Interviewer: The target is a bacterial superoxide dismutase: MSSRTLSFHYGKHYKGYVDKANALIKNSPYEPIPLVEIIVKCYNSPSDELARNIFNNASQAWNHDFFWKCMKPNGGGKPSGKLAELINASFGSFEKFKEKFIEGGLTQFGSGWVWLAFDGKKLVITKSLNAASPWVMNMKPLLTCDVWEHAYYLDYQNRRIDFVKAFLEHLVNWDFVETQIPDNIKKIAK

The starting minibinder is: QESREEKLEEEEERQDSMREAISLLIEALEKSGSDKELLKSFKGRLEALNSPEFEEFMEKYAEKYQ

Modelled complex:
Amino acid sequence: MSSRTLSFHYGKHYKGYVDKANALIKNSPYEPIPLVEIIVKCYNSPSDELARNIFNNASQAWNHDFFWKCMKPNGGGKPSGKLAELINASFGSFEKFKEKFIEGGLTQFGSGWVWLAFDGKKLVITKSLNAASPWVMNMKPLLTCDVWEHAYYLDYQNRRIDFVKAFLEHLVNWDFVETQIPDNIKKIAK
Amino acid sequence: QESREEKLEEEEERQDSMREAISLLIEALEKSGSDKELLKSFKGRLEALNSPEFEEFMEKYAEKYQ
């Protein structure tokens, strides 16, 4: 089996990205490379049409799969343990983290994503357009929310705010987010 | 023409993902029972995203990309 054929098939809502990425990667120099490494290498090869096409589809597939892993029925609430400590150390409080995350989602122009990510020193809020993610910013993603602009068909800014707030309160799978903490961030402790 | 069709397919993937995320949120809000106006708002949003009018809007949006 090729080393990293995409296998994320969660029904219909991003299968197109997965199928296109797998077709483009097949029999290419990228085939034996792990998925995140493919995404970063292709992003850094902007003059190569194949790389651009792989990036757009593979990174969108990764982002959507990650988004769904960030959610669960009856999610929300507050993080605990180490994740809560890191959020407090990085933002001052969970409430301040929520304010910054909601603001990030609101201010992402066009279609994109808001992220909780590790920048090598602390947790940060960052934003990305279209297929981009913290991976191409040398950051480790922990949590994302899709802020696709057409979900707000009548373009009411309050409706995006309402979605991001409700996502944090009712959907986030904090246990999954905690598993995304890099091991070395434990040494930074507070 | 082909670029326009690729853009429309890309946007349809985003539509489907967001519709399901909103559906999951509606289920969570129904179970909690604590915010009836927000629930009504998201149910209306899901109906709008499933409407023929929204489909027409997306087709016109995609035409701008050729």

Designer: The structures are computed rather than measured, so every effect on binding is a prediction.

Interviewer: What does Arg14→Glu do to the binder?

Designer: Arg14, in helix 1, hydrogen-bonds to the target's Asn130 backbone and rests against Trp148. With glutamate, predicted binding is stronger, and this mutant becomes the template for further mutations. Glu14 keeps the Trp148 contact and hydrogen-bonds to target Tyr17 and His64, which probably outweighs sitting near negatively charged Asp146.

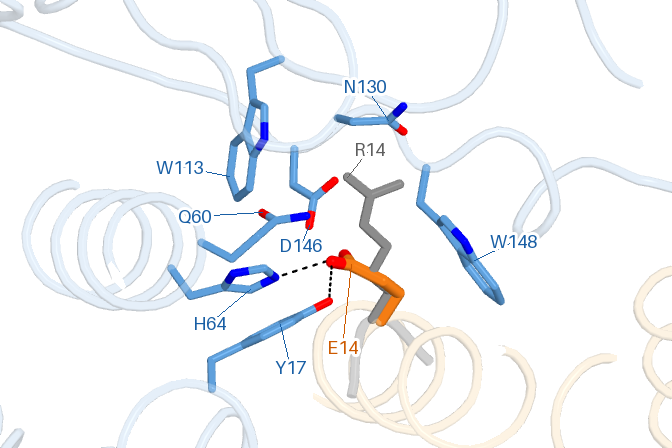
Arg14→Glu, old side chain gray and new orange, with target residues including Tyr17, His64 and Trp148 in blue. Each close-up shows one of several predicted models, with close polar atoms joined by dashes; the text goes by what most predictions agree on, which may be fewer bonds.

Interviewer: And Lys31→Asn, farther along that helix?

Designer: Lys31 lies against target Asn74. The mutation is predicted to strengthen binding and joins the template. Asn31 only grazes Asn74, and binder Ala21 loses target Phe163, so the contacts don't explain the gain.

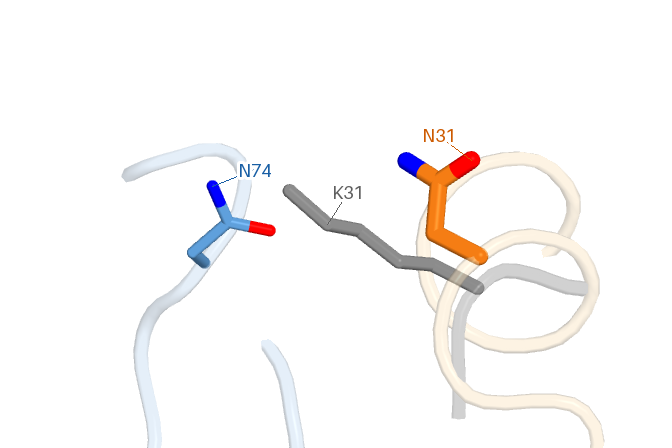
Lys31→Asn beside target Asn74.

Interviewer: What about Glu14→Ala/Ala28→Val/Phe57→Glu?

Designer: Glu14 bonds to target Tyr17 and His64, Ala28 skims target His170, and Phe57, in helix 3, meets target His150 and Tyr153. Predicted binding is much weaker, and no reliable placement emerges. Losing Glu14's bonds may contribute, but the three effects can't be separated.

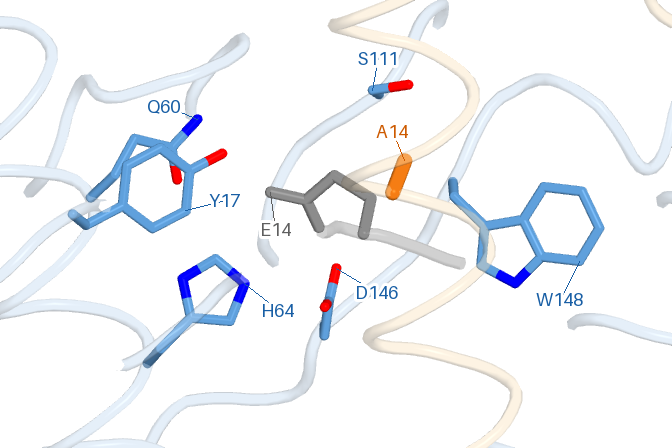
Glu14→Ala with target Tyr17, His64 and Trp148.

Interviewer: And Glu14→Tyr alone?

Designer: This replaces the same partner of target Tyr17 and His64, and is predicted to weaken binding greatly. The binder has no convincing bound position, suggesting that a bulky, neutral ring cannot substitute for the carboxylate here.

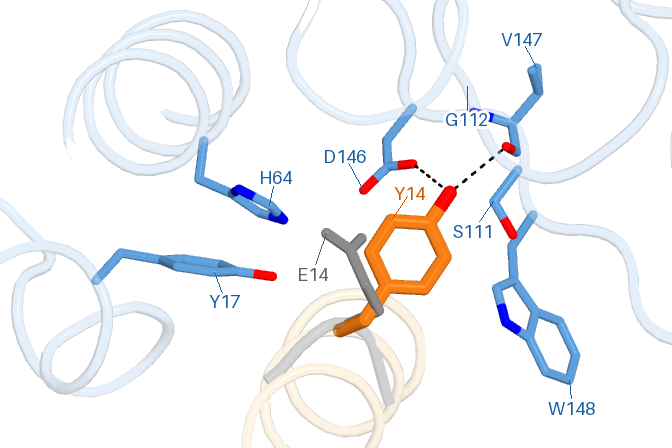
Glu14→Tyr with target Tyr17, His64 and Asp146.

Interviewer: How does Glu14→Ala/Leu25→Asn/Phe54→Tyr fare?

Designer: Besides Glu14, it changes Leu25, which touches target Phe163, Ala166, His170 and Leu171, and helix 3's Phe54, which touches target Trp148, His150 and Tyr153. Predicted binding is far weaker, with the docking uncertain. Removing the carboxylate and putting polar asparagine on a greasy patch are both plausible costs.

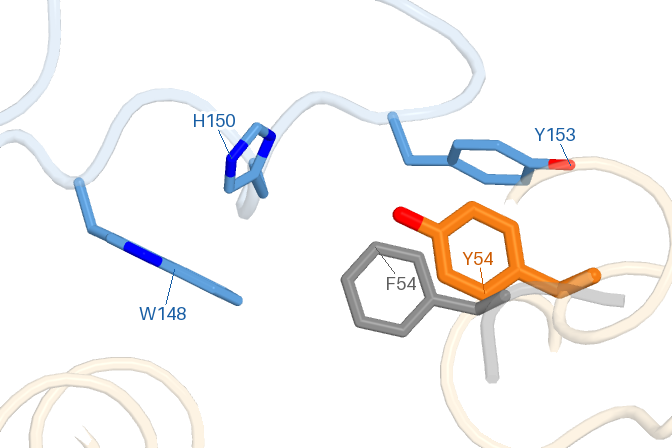
Phe54→Tyr, overlaid on the template's pose, with target Trp148, His150 and Tyr153.

Interviewer: What happens with Glu13→Asn/Ser17→Pro/Ile22→Phe/Phe54→Met?

Designer: Glu13 contacts target Gly16 and Tyr17, while Ser17 brushes several target residues, including Trp68. Ile22 meets target Phe163, and Phe54 the aromatic patch around target Trp148. The set is predicted to weaken binding sharply, leaving no trustworthy contacts to read. Proline may disrupt helix 1, though it isn't tested alone.

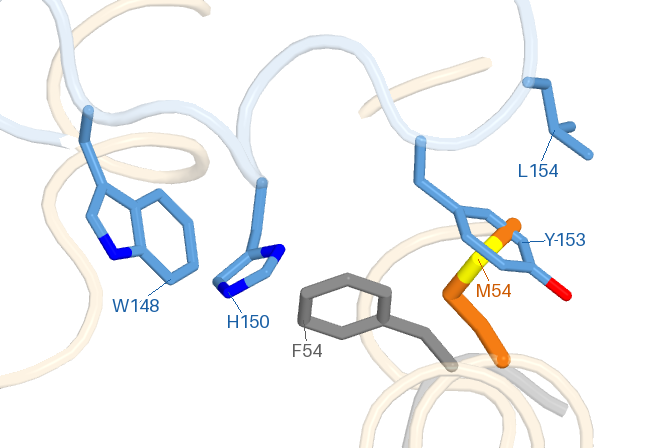
Phe54→Met, overlaid on the template's pose, near target Trp148, His150 and Tyr153.

Interviewer: And Glu11→Leu/Ala28→Ser/Ser32→Glu?

Designer: Glu11 hydrogen-bonds to target Trp148, while Ala28 and Ser32 hardly reach target His170. Predicted binding is stronger, so the template takes all three. Ser28 now hydrogen-bonds to the target backbone at Asn74 and His170, and Glu32 bonds to His170. Leu11 only skims target Trp148 and His150, so the gain may come from anchoring the far end of helix 1.

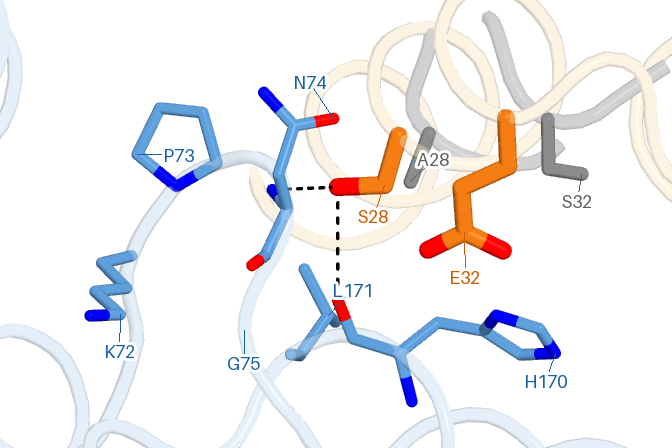
Ala28→Ser/Ser32→Glu with target Asn74 and His170.

Interviewer: What about Glu10→Tyr/Leu24→Ile/Phe42→Met?

Designer: Glu10 grazes target Tyr17 and Gln60, Leu24 sits on target Pro73 and Leu171, and Phe42, in helix 2, covers target Asp162, Phe163 and Ala166. Here predicted binding is much weaker. The binder shifts: Tyr10 settles against target Tyr17, but Ile24 trades target Leu171 for Trp68, and Met42 loses target Ala166. A poorer fit of the hydrophobic side chains could be responsible.

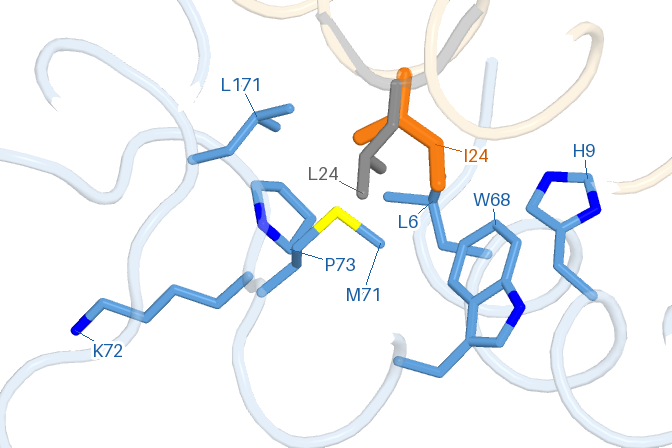
Leu24→Ile with target Trp68, Pro73 and Leu171.

Interviewer: And Glu14→Lys/Ile22→Pro/Asn31→Asp?

Designer: Glu14 bonds to target Tyr17 and His64, Ile22 touches target Phe163, and Asn31 now bonds to target Asn74. This combination is predicted to weaken binding severely and gives no dependable complex. The charge reversal and the mid-helix proline are both suspects.

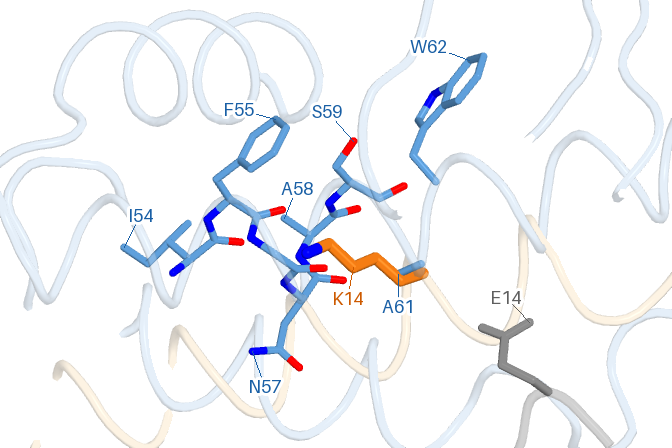
Glu14→Lys, overlaid on the template's pose, with target Asn56, Asn57 and Trp62.

Interviewer: How about Glu13→Leu/Glu20→Leu/Leu24→Met/Tyr61→Glu?

Designer: Glu13 bonds to the target's Gly16 backbone, and Glu20 lies on target Trp68. Leu24 meets target Pro73 and Leu171, and helix 3's Tyr61 meets target His150. Predicted binding is stronger, making this mutant the template. Leu13 nestles among target His13, Tyr14, Tyr17 and His64, Leu20 keeps Trp68, and Met24 spans target Met71, Lys72 and Pro73. Glu61 has no lasting contact. Leucines probably suit those aromatic surfaces better than charges, which are costly to bury, though no single mutation can take the credit.

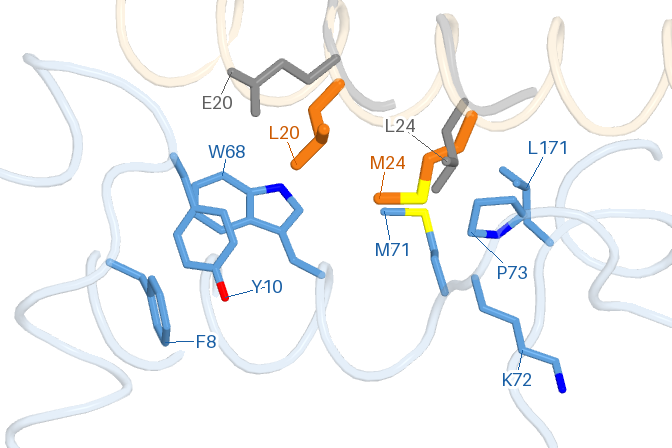
Leu24→Met/Glu20→Leu with target Trp68, Met71, Lys72 and Pro73.

Interviewer: What follows from Glu10→Leu/Leu13→Asp/Met24→Trp/Arg45→Gln?

Designer: Glu10 has a backbone hydrogen bond with target Tyr17, and Leu13 and Met24 sit as just described. Arg45, in helix 2, bonds to the target's Arg159 backbone and forms a salt bridge with Asp162. Predicted binding is far weaker. Leu10 scarcely reaches Tyr17, Asp13 bonds to target His13 but loses Tyr14 and His64, and Trp24 lies on target Trp68 and Met71. Gln45 lacks the salt bridge, and binder Glu14 loses its His64 bond. These losses probably add up.

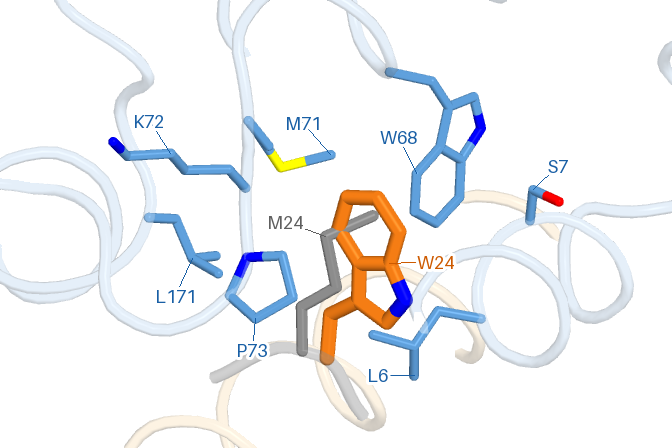
Met24→Trp with target Trp68, Met71 and Pro73.

Interviewer: And Arg19→Ile?

Designer: Arg19, in helix 1, has no consistent target contact. Predicted binding is essentially unchanged, so the template keeps arginine. Isoleucine finds no partner either, which likely explains the tolerance.

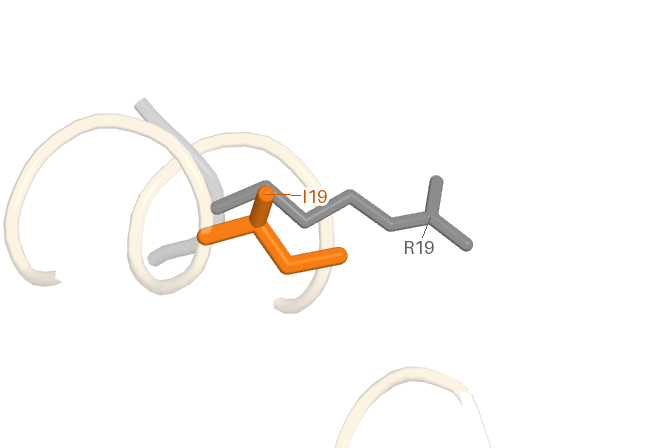
Arg19→Ile, with no target residue close enough to draw.

Interviewer: What about Leu25→Ile?

Designer: Leu25 currently rests on target Ala166, His170 and Leu171. Predicted binding is about the same, and leucine stays. Ile25 exchanges His170 for target Phe163, while binder Ser28 loses its bond to His170 and binder Met24 gains Leu171. Gains and losses seem to balance.

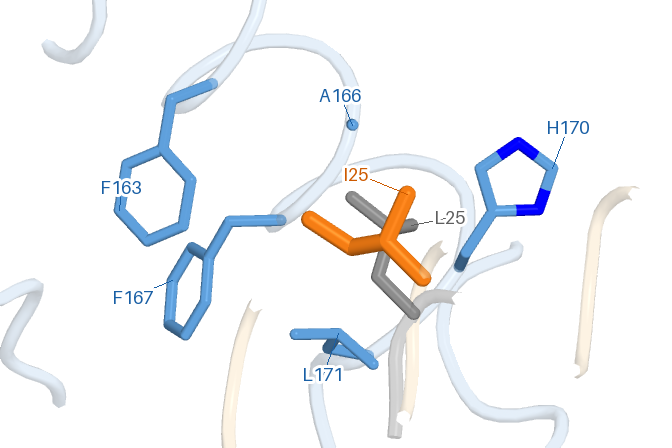
Leu25→Ile with target Phe163, Ala166, His170 and Leu171.

Interviewer: And Met18→Gln?

Designer: Met18, midway along helix 1, touches target Asp146 and Phe163. Predicted binding holds roughly level, and the template stands. Gln18 bonds to the Asp146 backbone and contacts target Trp148 and Ala151, perhaps compensating for leaving Phe163.

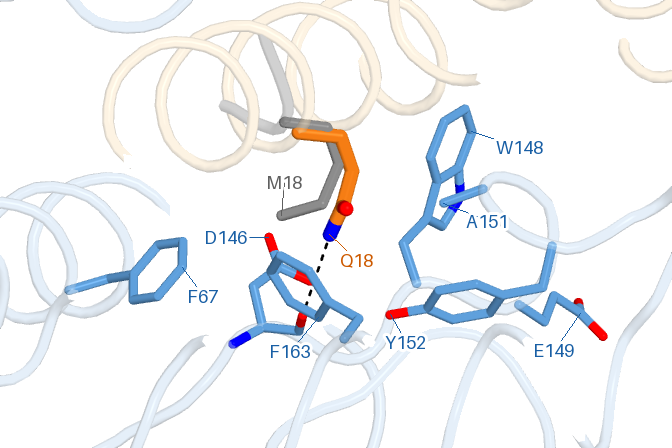
Met18→Gln with target Asp146, Trp148, Ala151 and Phe163.

Interviewer: How does Leu13→Met/Ile22→Ala/Glu27→Ala/Arg45→His do?

Designer: Leu13 occupies the aromatic cluster, Ile22 touches target Phe163, Glu27 touches target Pro73, and Arg45 holds target Arg159 and Asp162. The mutations are predicted to weaken binding. Met13 adds target Trp68, but both alanines lose the old packing, and His45 turns to target Ala151 and Tyr152. The lost packing and salt bridge may outweigh the additions.

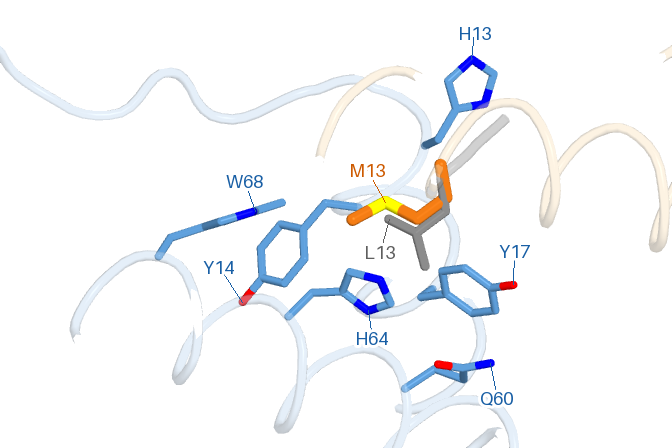
Leu13→Met with target His13, Tyr14, Tyr17, His64 and Trp68.

Interviewer: And Leu25→Tyr?

Designer: Leu25 again starts on target Ala166, His170 and Leu171. With tyrosine, predicted binding is weaker. The ring gains target Phe163 and Phe167 but leaves His170, and binder Arg45 loses its salt bridge. The extra bulk may disturb the neighboring fit.

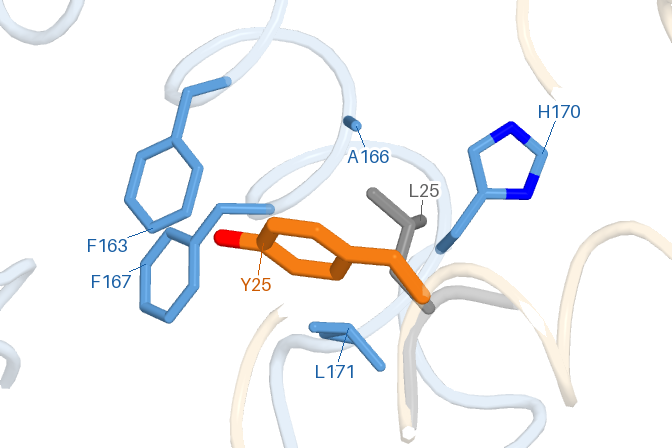
Leu25→Tyr with target Phe163, Phe167, His170 and Leu171.

Interviewer: Which design comes out best overall?

Designer: The template carrying Glu11→Leu/Glu13→Leu/Arg14→Glu/Glu20→Leu/Leu24→Met/Ala28→Ser/Lys31→Asn/Ser32→Glu/Tyr61→Glu. Its predicted binding is far stronger than the starting design's, and its interface is modeled with confidence.

Its sequence is: QESREEKLEELELEQDSMRLAISMLIESLENEGSDKELLKSFKGRLEALNSPEFEEFMEKEAEKYQ

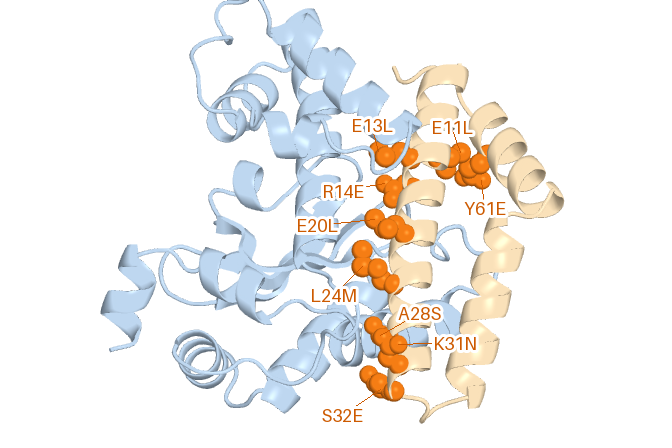
The final complex, target pale blue and binder pale orange, with side chains that differ from the start as orange spheres.

Interviewer: So what does this target want from a binder?

Designer: The predictions favor an interface carried mainly by helix 1. The clearest preference is glutamate at binder position 14, bonding to target His64. Mutations made in groups also support nonpolar side chains at 13, 20 and 24, against the target's aromatic cluster, Trp68 and the Met71 to Pro73 loop, and hydrogen-bonding ones at 28 and 32, near target Asn74 and His170. Asparagine is favored over lysine at binder position 31, and leucine or isoleucine fits 25. Positions 18 and 19 tolerate the replacements tried.

Binder Ile22 and Phe42 on target Phe163, Arg45 paired with target Asp162, and Phe54 on target Trp148 look worth keeping, though none is changed alone. The predictions argue against tyrosine at binder positions 14 or 25 and, less directly, against alanine or lysine at 14, aspartate at 13, and proline within helix 1.